User: The target is a bacterial transcriptional repressor: MERSTRQRRAIREAFLEADRPLSPQEVLELAKKRVPSLGLATVYRTLKGLVEEGFLTPVALPGEPPRYERAGRGHHHHFLCRHCGRVYELFGCDLLESALPPGFQAEGHEVTVYGRCPECYSQAG

The starting nanobody, numbered sequentially along the chain, is: EVQLVESGGGVVQPGGSLRLSCVASRITSGDYPLAWYRQTPGNQRDWLATIADDGGAMYADSVKGRFTVSRDNAKNTVYLQMNSLRPEDTALYYCRDESKGYWGQGTLVTVSS

Backbone model:
């Protein structure tokens, strides 16, 4: 009971600190700093519970294992670094709206951008 | 070093079933989630399912309800039971160690219409 409460808190804090979508493996890495005995199976179960209570929203990316992000972040899109697998939130899509043909009204959209993040783009070794 | 060997691929008719196996040698300890992916020519590998060492599993929506992942830790083996197979399930199927990123060589599944 006490251990599971600490494990849940460590996982919640990983999301508050990271400020981006996280994979279960990234959650484990961050939360183990507080709870070194934390295992991935516990992370999976805790993430499911945190989604059910509305703290997290799943992020589904085509062909990718799921990521999770804090709920209530407003409308946004995602960037996937194909080199390291990290996902980032993208806010502000005004340019896409302006690309609509005259007379068309968008009722929604979903955008995933693929590329290399700054850490992976650097070739100056 | 972890080595992953997939087997059980073959040719099956639409609506048929296959069970794939992934044997992981030299697993030492700790969390070692194993995952199944598949790849068609010219495309990226697509994630299908992951199973944790305690049997907790997650599935891609495209296979949920048709595919089941399970594991036998005494044999260091993970299984992918594939039911209700469709021609679009034709692919090279890979096992992956999600902790360290190791891949197997793959096993070919062909669903012939």
């Amino acid at each position: 009971m006490e251990r599971s409460t600490r494990q849940r808190r460590a996982i919640r804090e990983a999301f508050l600190e990271a400020d981006r979508p996280l994979s279960p493996q990234e959650v484990l890495e961050l939360a183990k700093k507080r709870v070194p005995s934390l295992g991935l199976a516990t992370v999976y179960r805790t993430l499911k519970g945190l989604v059910e209570e509305g703290f997290l929203t799943p992020v589904a990316l085509p062909g990718e294992p799921p990521r999770y992000e804090r709920a209530g972040r407003g409308h946004h899109h995602h960037f996937l670094c194909r080199h390291c697998g990290r996902v980032y939130e993208l806010f502000g899509c005004d340019l896409l709206e302006s690309a609509l043909p005259p007379g068309f009204q968008a009722e929604g959209h979903e955008v995933t951008v693929y590329g290399r993040c700054p850490e992976c783009y650097s070739q100056a070794g | 070093e972890v080595q992953l060997v997939e087997s059980g691929g073959g040719v099956v008719q639409p609506g048929g079933s296959l069970r794939l196996s992934c044997v992981a040698s030299r697993i030492t300890s700790g969390d070692y989630p194993l995952a199944w992916y598949r790849q068609t020519p010219g495309n990226q590998r697509d994630w299908l399912a992951t199973i944790a060492d305690d049997g907790g599993a997650m599935y891609a929506d495209s296979v949920k309800g048709r595919f089941t992942v399970s594991r036998d830790n005494a044999k260091n083996t993970v299984y992918l039971q594939m039911n209700s197979l469709r021609p679009e399930d034709t692919a090279l199927y890979y096992c992956r160690d999600e902790s360290k990123g190791y891949w197997g060589q793959g096993t070919l599944v062909t669903v012939s219409s």

All structures and binding effects here are computed, not measured.

M58 in the binder's CDR2 rests against target Y44 and P66. Which direction does binding move with M58Y?

Model: Sharply downward, by prediction. The variant has no reliable docked position, so its contacts are unknown. A rigid aromatic ring may be too bulky where flexible methionine fits. The starting design remains the baseline.

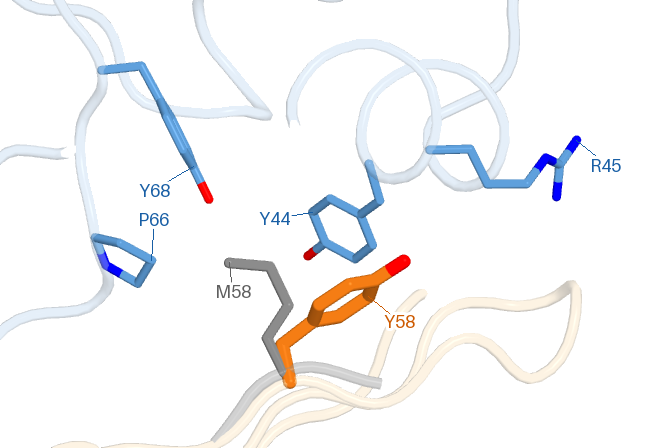
M58Y laid onto the earlier pose near target Y44, R45, P66 and Y68, with the old side chain gray, the new one orange and target residues blue. These views use one predicted model apiece and draw its polar contacts as dashes; the text counts only contacts that most of the models share.

User: D31 in CDR1 grazes target L28 and L40. Is the D31E variant predicted to bind less well than the baseline?

Model: No, comparable binding is expected. The longer acid forms a salt bridge with target K32, but such pairs often add little when exposed to water. D31 stays.

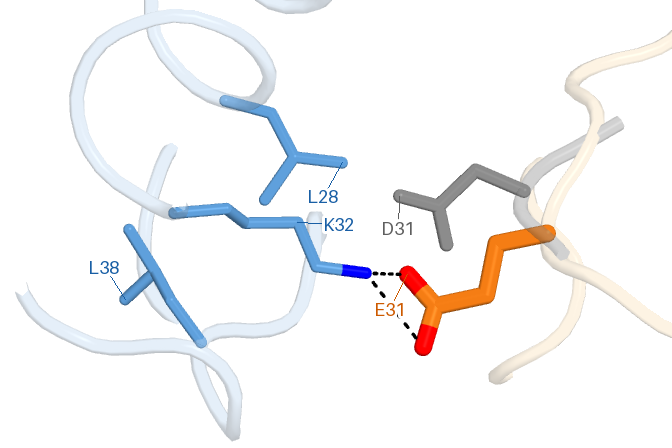
D31E near target L28, K32 and L38, with the old binder laid onto the new pose.

User: A52 in CDR2 has no consistent contact with the target. Does A52F make a better or a worse binder?

Model: Neither; predicted binding stays comparable. The ring lies against target A41 and Y44, so the site has room, but filling it brings no evident benefit. A52 stays.

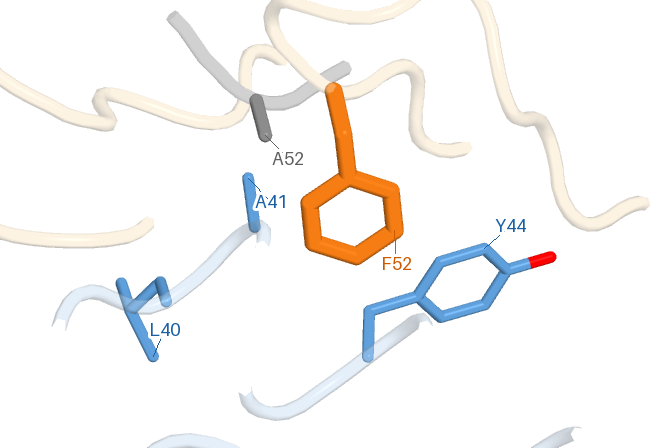
A52F near target L40, A41 and Y44.

User: T50 in CDR2 just brushes target Y44. Is T50E a gain, a loss or neutral for binding?

Model: A large predicted loss, with no dependable binding pose. Glutamate probably brings too much length and an unpaired charge into a close-fitting spot. T50 stays.

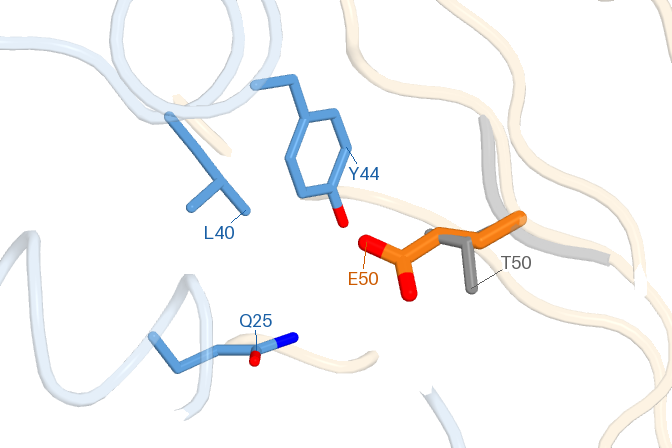
T50E laid onto the earlier pose near target Q25, L40 and Y44.

User: D53 in CDR2 makes no lasting target contact. Does D53E damage binding?

Model: It doesn't; computed binding is stable. The glutamate finds no regular partner either, and the charge is unchanged. D53 stays.

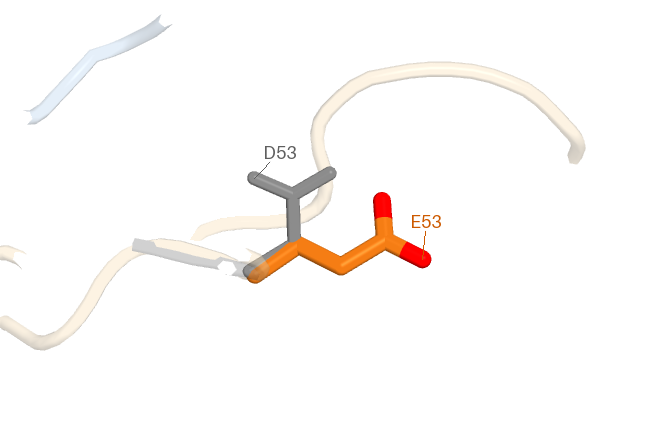
D53E, with the old binder laid onto the new pose and no target residue close enough to draw.

User: S99 in CDR3 doesn't consistently reach the target. Does S99E improve on the baseline?

Model: Yes, predicted binding improves. E99 itself only skims target L40, but binder P33 now meets target Y44, and binder E98 gains a backbone hydrogen bond to target Q25. The benefit may come from how the loops settle. S99E joins the baseline.

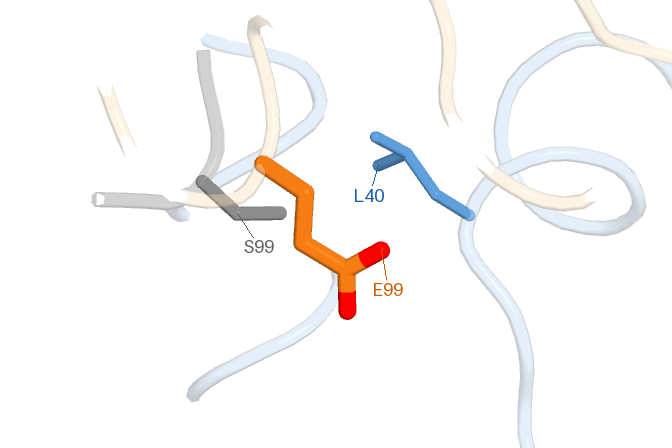
S99E near target L40.

User: In this baseline, M58 still lies against target Y44 and P66. Which way does binding move with M58Q?

Model: Nowhere; the prediction stays flat. Glutamine trades that packing for a hydrogen bond to target Y68, while binder D53 gains a salt bridge with target R45. These changes may roughly cancel. M58 stays.

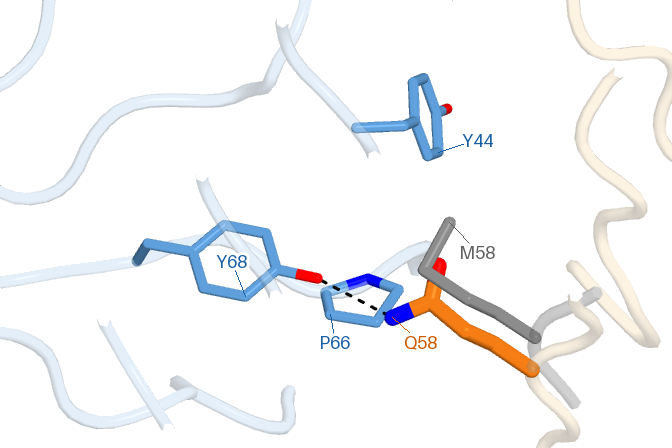
M58Q near target Y44, P66 and Y68.

User: G56 in CDR2 has no stable target contact. Would one expect G56D to bind less well than the baseline?

Model: No, one would expect better binding. D56 forms a salt bridge with target K48, and binder D53 pairs with target R45. These basic residues sit a helical turn apart, which plausibly suits an acidic loop. G56D is carried forward.

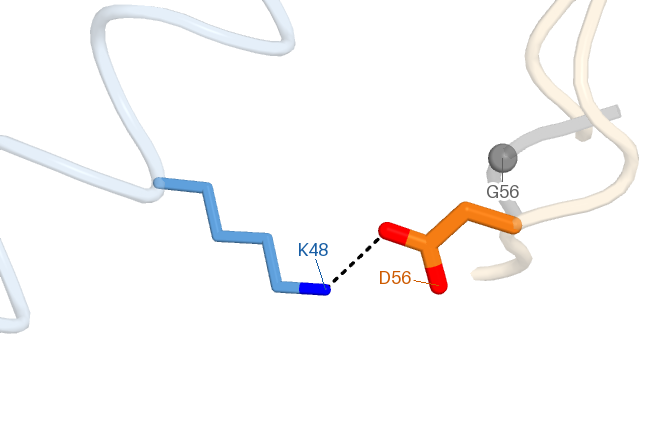
G56D near target K48.

User: Binder E99 now nestles against target L28 and L40. Is the binder better or worse with E99N?

Model: Neither, as modelled. The shorter, neutral asparagine keeps only the L40 contact, suggesting that the charge and the reach to L28 are dispensable. E99 stays.

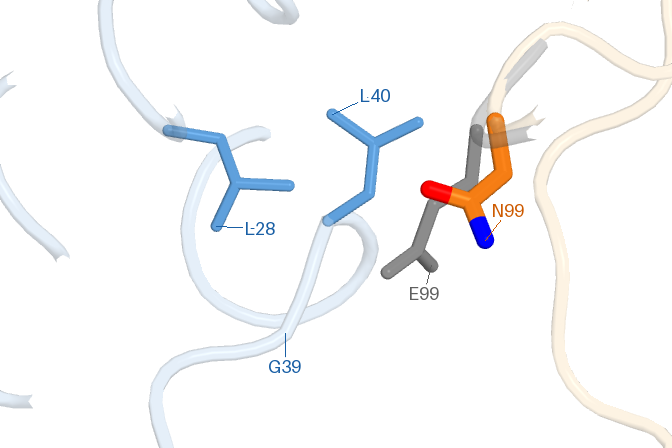
E99N near target L28, G39 and L40.

User: Binder M58 again contacts target Y44 and P66. Would you label M58L gain, loss or neutral?

Model: Neutral in the predictions. Leucine keeps Y44 and lets go of P66. Together with the glutamine and tyrosine results, this suggests that size matters more here than polarity. M58 stays.

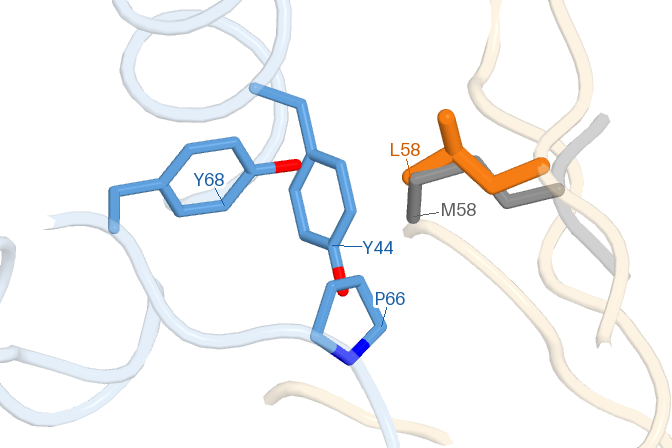
M58L near target Y44, P66 and Y68.

User: P33 in CDR1 sits against target L40 and Y44. Does P33V harm binding?

Model: It doesn't; computed binding improves. Valine keeps those contacts and adds target A41, which binder D53 now touches too. Its compact, branched side chain probably fits this hydrophobic helix face more snugly, and removing proline may also relax the backbone. P33V enters the baseline.

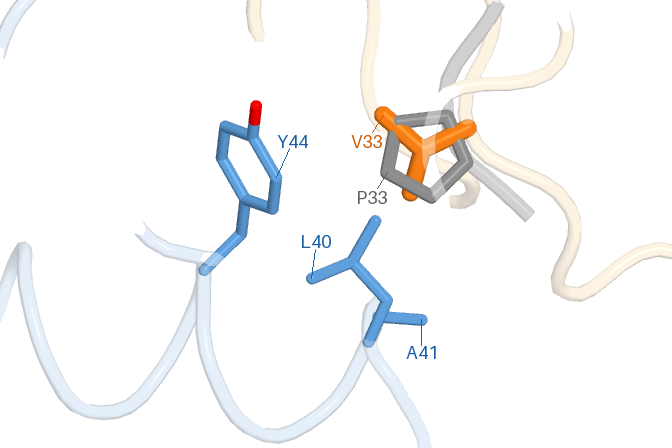
P33V near target L40, A41 and Y44.

User: Binder D56 leans on target K48 and forms a salt bridge with it. Does D56Q bind better than the baseline?

Model: No, predicted binding is on a par. Glutamine loses the salt bridge but still lies along K48. The earlier gain over glycine may therefore owe more to having a side chain here than to its charge. D56 stays.

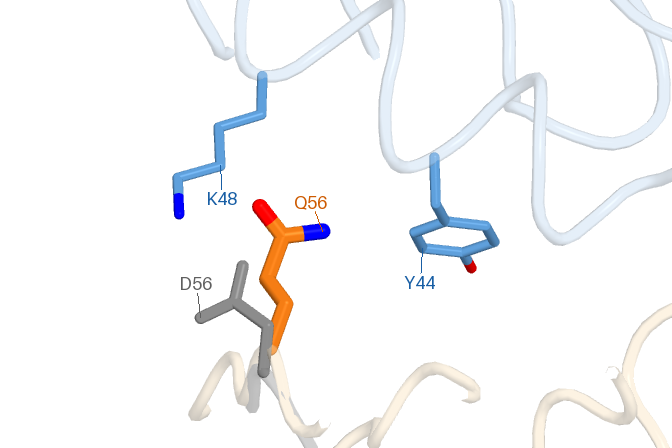
D56Q near target Y44 and K48.

User: Binder V33 fits against target L40, A41 and Y44. Where does binding go with V33I?

Model: Steeply downward in the predictions, which no longer place the binder with any certainty. Isoleucine is only a methylene larger, so the likely explanation is a tight space that valine already fills. V33 stays.

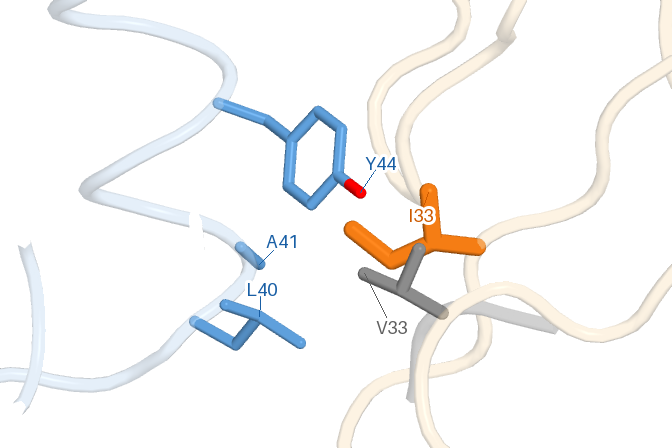
V33I near target L40, A41 and Y44.

User: Binder D31 now makes only glancing contact with target A41. Is D31G expected to bind less well than the baseline?

Model: No, similar binding is predicted. Glycine still brushes A41, though binder D53 loses its contact there. With both glutamate and glycine tolerated, position 31 seems peripheral. D31 stays.

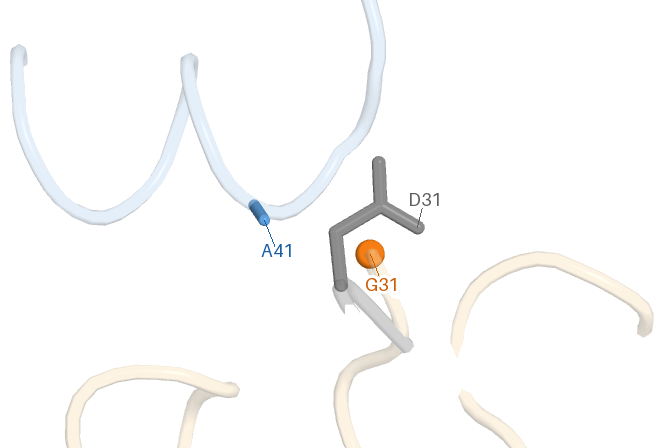
D31G near target A41.

User: Binder E99 lies against target L28 and L40 and now hydrogen-bonds to the L40 backbone. Does E99Y give a better or a worse binder?

Model: Neither; the computed result is comparable. Tyrosine touches both leucines without the hydrogen bond, and binder framework residue Q44 picks up target R82. Position 99 apparently accepts varied side chains larger than serine. E99 stays.

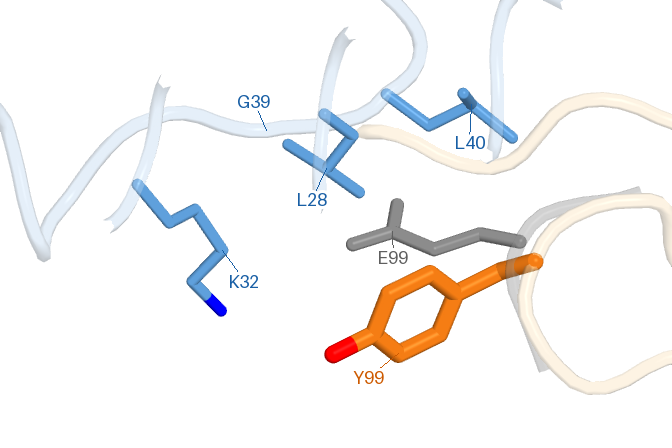
E99Y near target L28, K32, G39 and L40.

User: R96 in CDR3 lightly touches target Q25. Is R96L a gain, a loss or neutral?

Model: A predicted loss. Leucine makes no sustained target contact, and binder E98 gives up its backbone hydrogen bond to target Q25 while gaining a hydrogen bond to target Y44. Arginine may help hold CDR3 in shape, which would explain its importance despite so little direct contact. R96 stays.

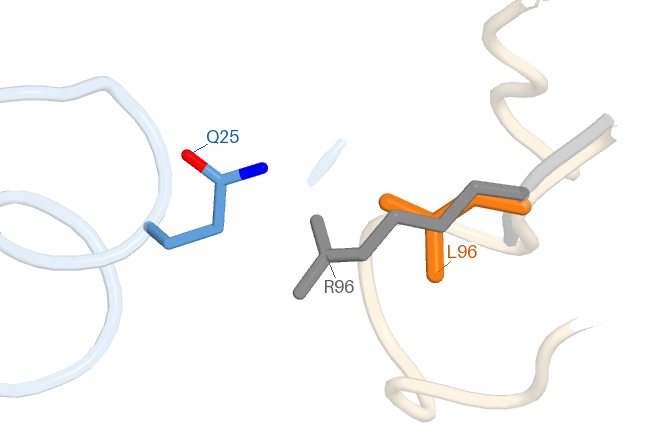
R96L near target Q25.

User: Which design is best overall?

Model: The P33V/G56D/S99E variant, which has a confidently modelled interface and is predicted to bind far better than the start: EVQLVESGGGVVQPGGSLRLSCVASRITSGDYVLAWYRQTPGNQRDWLATIADDGDAMYADSVKGRFTVSRDNAKNTVYLQMNSLRPEDTALYYCRDEEKGYWGQGTLVTVSS

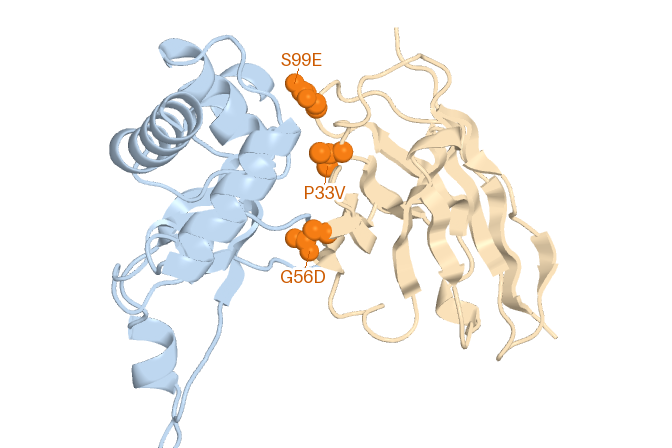
The final complex, with the target pale blue, the binder pale orange and the side chains that differ from the start as orange spheres.

User: What does this target want from a binder?

Model: The predictions favor a close fit against target L40, A41 and Y44, with valine at binder position 33 and a small residue such as threonine at 50. Position 58, beside target Y44 and P66, takes a medium-sized, nonaromatic side chain: methionine, leucine or glutamine.

Around that core, they favor polar CDR2 residues facing the target's basic side chains. Binder D53 pairs with target R45, and aspartate or glutamine at 56 meets target K48. In CDR3, they favor keeping R96, the backbone hydrogen bond from E98 to target Q25, and glutamate, asparagine or tyrosine at 99 against target L40.

The binder's framework also contributes. D46 touches target G63, while W47 makes a backbone hydrogen bond with G63 and lies along target E64, P65 and P66. Neither binder position is varied here, so their preferences are untested.

The substitutions to avoid, by prediction, are those that appear to crowd the core (V33I, T50E and M58Y) or unsettle CDR3 (R96L). An extra contact alone, as with D31E or A52F, need not improve computed binding.